Mutating an antibody Fv against a Uma2 family endonuclease

The target was a Uma2 family endonuclease from Oscillospiraceae: MAAPISGSCERIEGERVCLDVPTTSHQLVLAELIRQLTNFLEGKPCRAIPAPFEVCLFEKNTVVQPDITVICDKSKLNERGCKGAPEMVVEIISPGSLRHDRLVKFNLYQRAGVRELWLVDLASSSIEVFLLKDGLLLLHEVYTSKDTAKVNSLEGCYIEVNKVFM

The starting binder, with its heavy (H:) and light (L:) chains each numbered sequentially, was: VH: QVQLKESGPGLVQPSQTLSLTCTVSGFDLKYFMMNWVRQATGRGLEWMGGVVGKKFTKYNSALKSRLTITRDTSKSQVFLKMHSLQSEDTATYYCARFDLFAIGFRIGLHAWGQGTTVTVSS VL: DIQMTQSPASLSASLGETVTIECRASEDIYGGLAWYQQKPGKSPQLLIYNADELETGVPSRFSGSGSGTQYSLKINSLQSEDVASYFCQHGLNYILTFGGGTKLELK

A model of the two together, with the target as the first chain:
Amino acid sequence: MAAPISGSCERIEGERVCLDVPTTSHQLVLAELIRQLTNFLEGKPCRAIPAPFEVCLFEKNTVVQPDITVICDKSKLNERGCKGAPEMVVEIISPGSLRHDRLVKFNLYQRAGVRELWLVDLASSSIEVFLLKDGLLLLHEVYTSKDTAKVNSLEGCYIEVNKVFM
Amino acid sequence: QVQLKESGPGLVQPSQTLSLTCTVSGFDLKYFMMNWVRQATGRGLEWMGGVVGKKFTKYNSALKSRLTITRDTSKSQVFLKMHSLQSEDTATYYCARFDLFAIGFRIGLHAWGQGTTVTVSS
Amino acid sequence: DIQMTQSPASLSASLGETVTIECRASEDIYGGLAWYQQKPGKSPQLLIYNADELETGVPSRFSGSGSGTQYSLKINSLQSEDVASYFCQHGLNYILTFGGGTKLELK
Repeated sequence: MAAPISGSCERIEGERVCLDVPTTSHQLVLAELIRQLTNFLEGKPCRAIPAPFEVCLFEKNTVVQPDITVICDKSKLNERGCKGAPEMVVEIISPGSLRHDRLVKFNLYQRAGVRELWLVDLASSSIEVFLLKDGLLLLHEVYTSKDTAKVNSLEGCYIEVNKVFM
Repeated sequence: QVQLKESGPGLVQPSQTLSLTCTVSGFDLKYFMMNWVRQATGRGLEWMGGVVGKKFTKYNSALKSRLTITRDTSKSQVFLKMHSLQSEDTATYYCARFDLFAIGFRIGLHAWGQGTTVTVSS
Repeated sequence: DIQMTQSPASLSASLGETVTIECRASEDIYGGLAWYQQKPGKSPQLLIYNADELETGVPSRFSGSGSGTQYSLKINSLQSEDVASYFCQHGLNYILTFGGGTKLELK
């Protein structure tokens, strides 16, 4: 009999929320996205950091663990994670994380001032890109496996989406 | 003030192609998923499909082979084109807006047009 | 495709009664569900979004609940203007699927 497996935990406005262990599909998508981002960032000042990695959005009350955190302002980095809003966040959505990612964390990123949010939807094999405008994360584009997706926070960075969902 | 208005031919013959237009005002079309929903008299609601972004579309699998939904954000218009009409396609056709921003995802069609009735009859 | 099964198909109730309409999804939809009211000759109107959030302007006698595959719409203290058809709808994955509807009538 296999023991229960728990994933990482976050704190949302003081409340601990623990997530299930990611699926193989989730991890393959994460690995390919990180590969493409870090290849582009070779020799550049920004960092793309995969989970587990703590991002403190609002002092002690809200600490999240995005699937990928892109940080260009290195003053936000310390040995425990990121302090304040990173430039970009990627969340890879599986069935078990839909409400948390699409409802709870979306609002947190918007309030914190995250400028670019990617929601990578495993079920639909799509990437939804939201950009911050006047305090609101507004839909910019939805990409599928036929597309090359622009990373708006990284000048000249494009993601080959067909490779992400292979 | 958010408004959606459907327009189209009203009466169409079998085997012809239906073309409908939804004209919107009070919001910027490019930030929303726009959907077509139809309802035959005395029947339930049937989602047909929707469009968001420049090229992302989703369709009801039963209609996909003969349905195309497009949009022109500069004209604030959404289009439905459906081929090979049959009498079963007689319905009221609605344009509806799905919100993806602001206070998180709000799962629901928050704004609806009045609908336009299409009769498929020879 | 996720199927939405709505029950009952029709319902008769008296003024002041509490009624409940059920919606079942063929798989977990994680609260990604909406409820609509449609009066005869009118467009549908959103009542509840995200399973349990009341849309602006909707009377507080309406409420939604549920999780997983099972969801409910409750109407407390039925009013004559609540005579309508009611539909549930799933939509988190950009494929919107409606339930078959429930026609509510007064006794």

All structures and outcomes here came from computational prediction, and none was measured in an assay.

With H:Tyr31Glu + H:Lys58Ile + L:Asp52Tyr, the binder's predicted affinity fell far below that of the starting design, which remained the running best. H:Tyr31 had rested against target Leu138, L:Asp52 had grazed target Arg99, and H:Lys58 had lacked a steady partner. The mutant could not be placed reliably on the target. A charged glutamate may have suited the leucine poorly, but the three effects could not be separated.

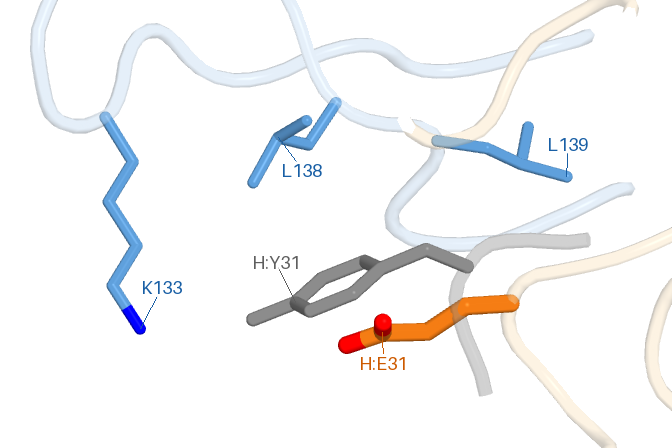
H:Tyr31Glu, with the old side chain in gray, the new one in orange, and target Lys133, Leu138 and Leu139 in blue. Only one of the repeated predictions is pictured each time, with dashes for its possible hydrogen bonds; only those that persist from model to model count as bonds in the text.

Consider H:Phe101Pro + L:Tyr30Phe + L:Tyr94Met. It made little difference to predicted binding and was not kept. L:Phe30 lay against target Pro95 and Gly96 as the tyrosine had, suggesting that this contact needed no hydroxyl. L:Met94 gave up a hydrogen bond to target Glu128, while H:Pro101 gained packing against target Phe130, so a loss and a gain may have cancelled.

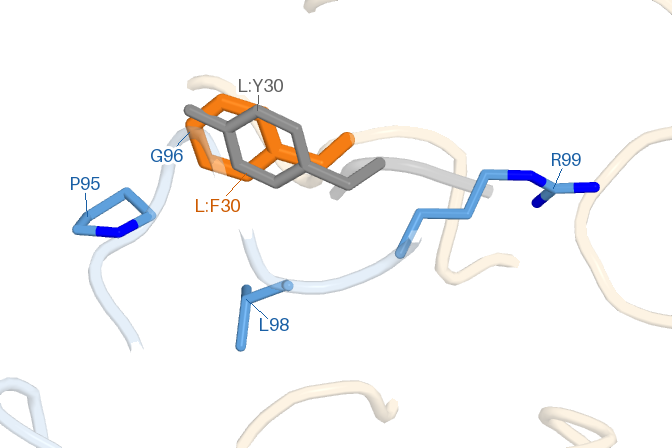
L:Tyr30Phe beside target Pro95, Gly96, Leu98 and Arg99.

With the running best as the baseline, H:Phe101Gly + H:Gly104Ser + H:His110Asp raised predicted affinity, and all three were carried forward. In the third heavy-chain loop, H:Gly101 brushed target Phe106 and Leu137, whereas the phenylalanine had held no steady contact. H:Ser104 lost the glycine's faint contacts with target Arg102 and Phe106, and position H:110 had no partner before or after. These small changes did not explain the gain.

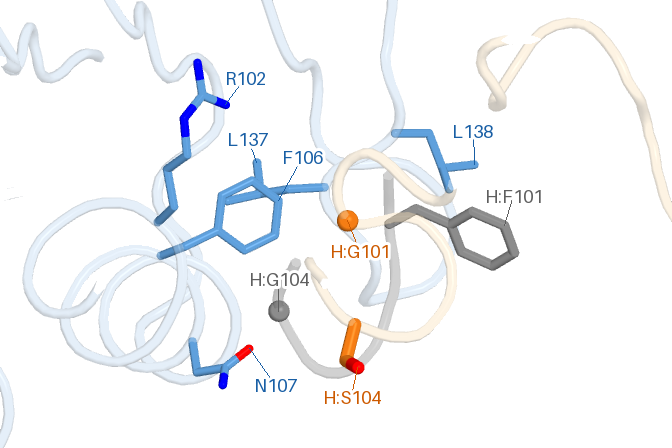
H:Phe101Gly + H:Gly104Ser near target Arg102, Phe106 and Leu137.

Predicted affinity after H:Tyr31Phe + H:Phe56Trp + H:Leu100Tyr stood far below that of the running best. H:Phe31 still met target Leu138, H:Trp56 added target Ser126 to the existing Val142 and Thr144 contacts, and H:Tyr100 pressed against target Phe130 and Leu139, which the leucine had only skimmed. However, H:Val52 lost its packing against target Val142. The larger rings may have crowded this patch, and the mutant was dropped.

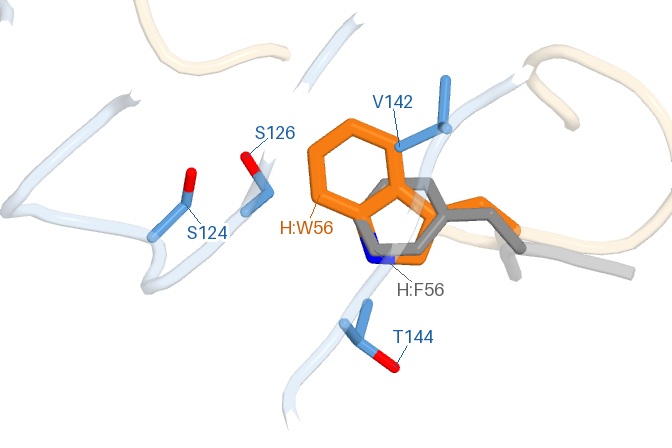
H:Phe56Trp with target Ser124, Ser126, Val142 and Thr144.

With H:Tyr31Asp + H:Phe105Trp + L:Tyr94Phe, modelled affinity fell sharply, and the running best stayed. The original residues had touched target Leu138, the helix bearing Leu98, Arg102 and Leu103, and Glu128, respectively. Phenylalanine lacked the hydroxyl that could bond to Glu128, and aspartate offered Leu138 little nonpolar surface. With no dependable structure for the mutant, these remained only possible causes.

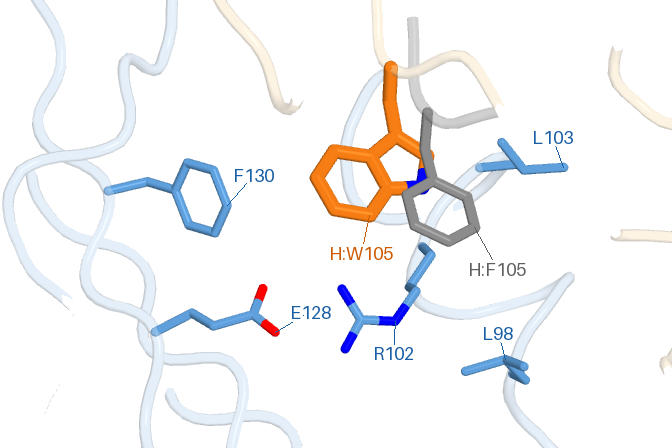
H:Phe105Trp with target Leu98, Arg102, Leu103, Glu128 and Phe130.

Next came H:Tyr31Arg + H:Phe56Ile + H:Gly101Arg. It hurt predicted binding badly and was discarded. It removed the rings that had covered target Leu138, Val142 and Thr144, and put a long, charged side chain where glycine had approached target Phe106 and Leu137. No reliable binding arrangement emerged, perhaps because these largely nonpolar patches accommodated arginine poorly.

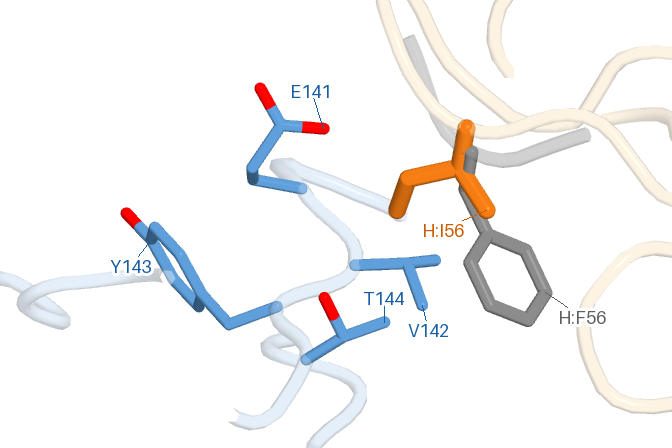
H:Phe56Ile, laid onto the earlier design's pose, with target Glu141, Val142, Tyr143 and Thr144.

Relative to the running best, H:Asp28Glu + L:Gly31Asp + L:Leu96Ala raised computed affinity, and this mutant took its place. L:Asp31 formed a salt bridge with target Arg99, where glycine had made no steady contact. Positions H:28 and L:96 stayed out of contact, but L:Asn93 gained a hydrogen bond to target Ser124, and L:Tyr94 gained both packing and a hydrogen bond with target Ser126. The new charge pair was a plausible contributor, although it was not tested alone.

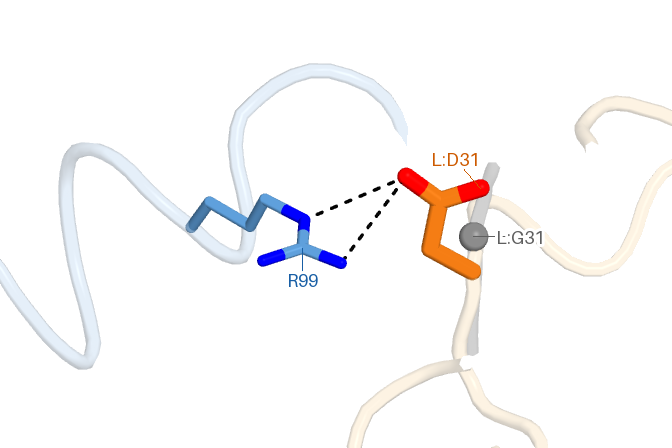
L:Gly31Asp beside target Arg99.

Expected affinity after H:Val52Ala + H:Phe98Leu + H:Leu109Met stood above that of the running best, so these mutations were kept too. H:Val52 had packed against target Val142, whereas the smaller alanine only grazed Val142 and Leu139. Neither H:98 nor H:109 held a steady target contact before or after. The contacts left the improvement unexplained, though the heavy-chain loops may have settled differently.

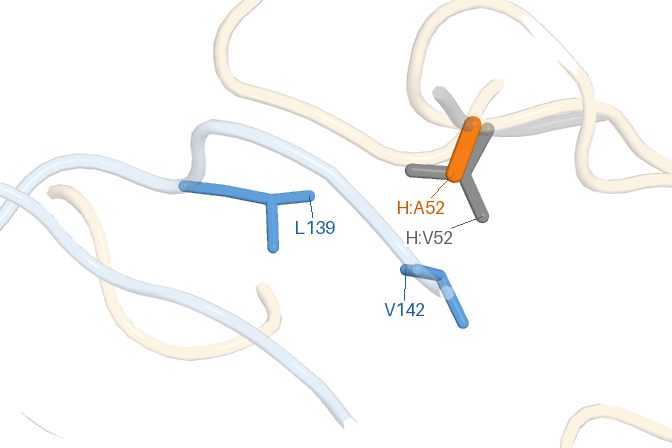
H:Val52Ala near target Leu139 and Val142.

With H:Tyr31Met + H:Leu100His + L:Asn93His, predicted affinity dropped steeply, and the mutant was set aside. H:Met31 preserved packing against target Leu138, and the more polar H:His100 remained loosely against target Glu128, Phe130 and Leu139. L:His93 traded the bond to target Ser124 for one to Asp121, plus packing against Ala123, while L:Tyr94 lost its hold on target Ser126. The new contacts may have been a poor exchange for those with the serines.

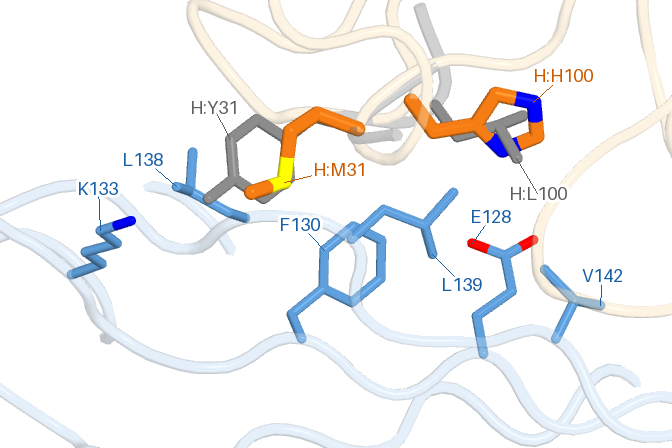
H:Leu100His + H:Tyr31Met with target Glu128, Phe130, Leu138 and Leu139.

Now take H:Lys30Ala + H:Phe105Leu + L:Tyr30Arg. It greatly weakened modelled binding and was not kept. H:Ala30 removed a positive charge near target Lys133, but L:Arg30 introduced one beside target Arg99, while also making a backbone hydrogen bond with it and a salt bridge to target Asp121. The binder shifted, and H:Leu105 exchanged target Leu98 for Phe106 and Leu119. Target Arg99 lost its hydrogen bond with L:Asn50 and its salt bridge with L:Glu53, and target Ser124 lost its bond with L:Asn93. Charge repulsion may have helped unsettle this network.

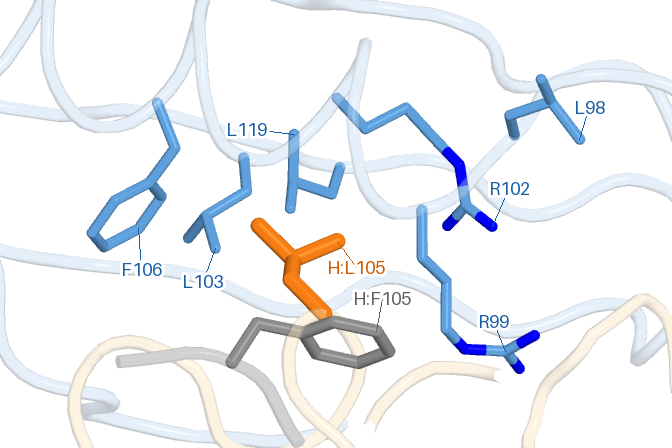
H:Phe105Leu among target Leu98, Arg99, Arg102, Leu103, Phe106 and Leu119.

Against the running best, H:Tyr31Arg + H:Gly53Glu + L:Tyr94Asp lowered predicted affinity by a wide margin and was rejected. H:Tyr31 had covered target Leu138, H:Gly53 had lain near target His140 and Glu141, and L:Tyr94 had bonded to target Ser126 and Glu128. The mutant's placement was too uncertain to assign contacts, but its new carboxylates could have been repelled by the target's glutamates.

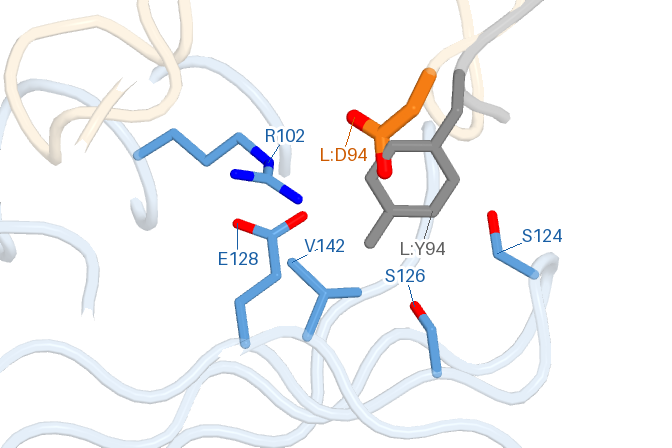
L:Tyr94Asp, laid onto the earlier design's pose, with target Arg102, Ser124, Ser126 and Glu128.

Computed affinity after H:Leu100Phe + H:Ser104Phe + L:Tyr94Trp stood far below that of the running best, which was retained. H:Phe100 turned a light touch on target Glu128 into packing, and position H:104 went from grazing target Leu103 to grazing Asn107. L:Trp94 kept the bond to Glu128 and reached target Val142, but left Ser124 and Ser126, and L:Asn93 also lost its Ser124 bond. Added bulk apparently did not make up for the lost polar contacts.

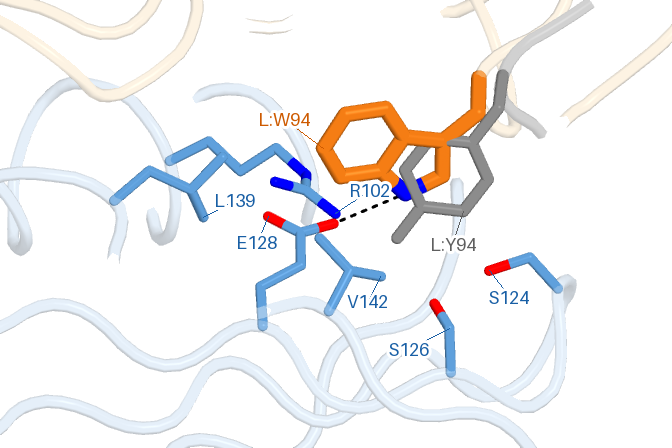
L:Tyr94Trp with target Ser124, Ser126, Glu128 and Val142.

With H:Ser104Thr + H:Phe105Gly + L:Asp52Tyr, predicted affinity stayed about where it was, and the running best was unchanged. H:Thr104 had no steady partner, H:Gly105 gave up most of the ring's contact with target Leu98, Arg102 and Leu103, and L:Tyr52 replaced a salt bridge to target Arg99 with packing. Gains elsewhere may have compensated: H:Leu100 and H:Ala102 settled against target Leu139 and Phe106, respectively, and H:Tyr31 bonded to target Lys133.

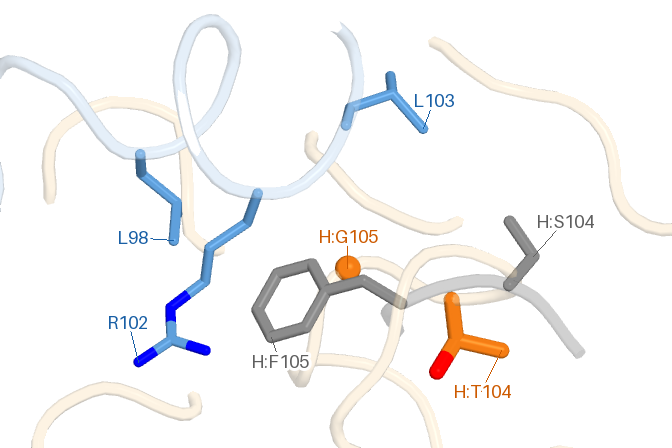
H:Phe105Gly + H:Ser104Thr near target Leu98, Arg102 and Leu103.

Turn to H:Leu100Ile + L:Tyr30Glu + L:Tyr94Ser. It severely hurt predicted binding and was dropped. H:Ile100 sat more firmly against target Leu139, and L:Glu30 left target Pro95 to accept backbone hydrogen bonds from Gly96, Ser97 and Leu98. However, the short L:Ser94 kept none of the tyrosine's contacts, L:Asn50 and L:Glu53 lost their bonds to target Arg99, and L:Asn93 lost its bond to target Ser124. Together, these losses probably outweighed the gains.

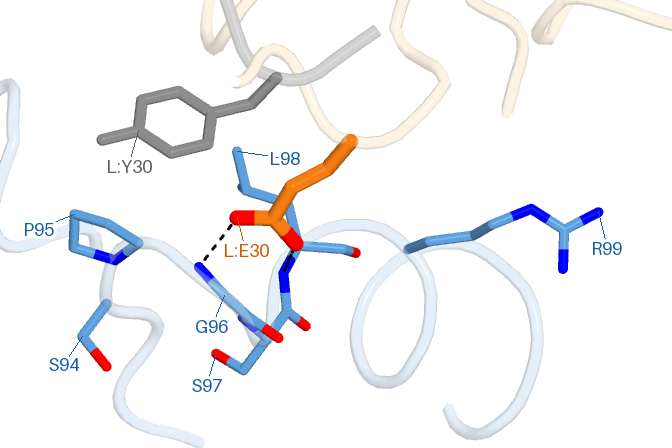
L:Tyr30Glu beside target Pro95, Gly96, Ser97, Leu98 and Arg99.

With the running best as the baseline, H:Gly53His + H:Gly101Ser + H:Phe105Met lowered expected affinity sharply and was not adopted. H:Gly53 had skimmed target His140 and Glu141, H:Gly101 had skimmed target Phe106, Phe130 and Leu137, and H:Phe105 had leaned on the target helix. No trustworthy complex emerged. The glycines may have allowed a close approach or backbone shapes that their replacements hindered.

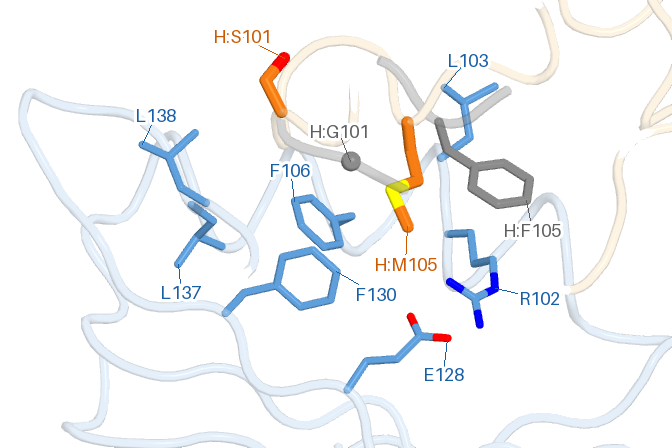
H:Phe105Met + H:Gly101Ser with target Arg102, Leu103, Phe106, Phe130 and Leu137.

Predicted affinity after H:Lys54Arg + H:Ile103Gly + H:Phe105Asp stood roughly level with that of the running best, which stayed in place. H:Arg54 kept the backbone hydrogen bond to target Glu141 and added packing and a salt bridge with it. Position H:103 remained out of contact, H:Asp105 lost the ring's hold on the target helix, and the binder shifted. Either the new charge pair offset that loss, or the ring had contributed less than its contacts suggested.

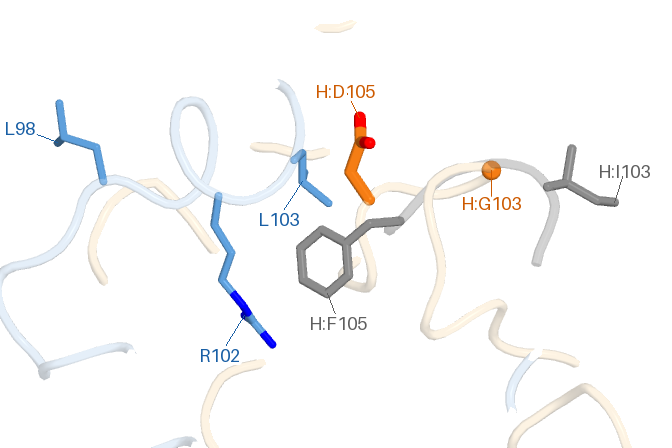
H:Phe105Asp + H:Ile103Gly near target Leu98, Arg102 and Leu103.

The overall best design combined H:Phe101Gly + H:Gly104Ser + H:His110Asp, H:Asp28Glu + L:Gly31Asp + L:Leu96Ala, and H:Val52Ala + H:Phe98Leu + H:Leu109Met. It had a confidently modelled interface and was predicted to bind far better than the start.

Its sequence was: VH: QVQLKESGPGLVQPSQTLSLTCTVSGFELKYFMMNWVRQATGRGLEWMGGVAGKKFTKYNSALKSRLTITRDTSKSQVFLKMHSLQSEDTATYYCARLDLGAISFRIGMDAWGQGTTVTVSS VL: DIQMTQSPASLSASLGETVTIECRASEDIYDGLAWYQQKPGKSPQLLIYNADELETGVPSRFSGSGSGTQYSLKINSLQSEDVASYFCQHGLNYIATFGGGTKLELK

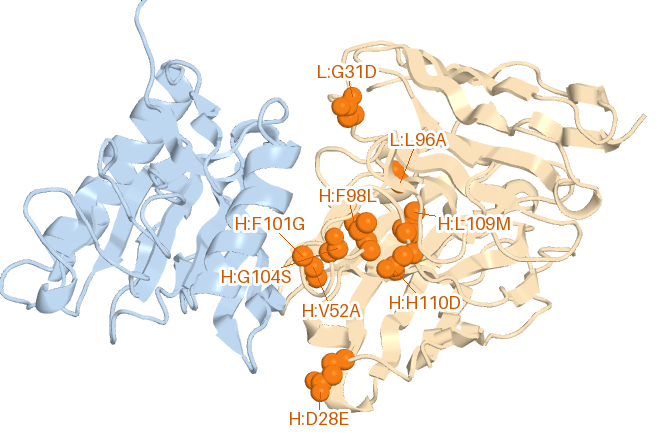
The whole final complex, with the target in pale blue, the binder in pale orange, and side chains that differ from the start as orange spheres.

Because mutations always came in groups, the target's preferences at single positions remained inferences. On the light chain, the predictions favored acidic and polar partners around target Arg99, supplied by L:Asp31, L:Asn50, L:Asp52 and L:Glu53, although one mutant tolerated tyrosine at L:52. They favored an aromatic ring over a charge at L:30, against target Pro95 and Gly96. They also favored L:Asn93 and L:Tyr94 for hydrogen bonding to target Ser124, Ser126 and Glu128. Among replacements at L:94, only methionine appeared in a mutant that held level, and that was before the serine bonds had formed.

On the heavy chain, the predictions favored H:Tyr31 against target Leu138, H:Phe56 against target Val142 and Thr144, and lysine or arginine at H:54 beside target Glu141. Small residues suited H:52, H:53 and H:101. H:Phe105 covered the target helix but seemed dispensable in some combinations. The changes to avoid, since each appeared only in mutants with much weaker predicted binding, were replacing H:Tyr31, H:Gly53, H:Phe56 or H:Leu100, and placing like charges beside target Arg99, Glu128 or Glu141.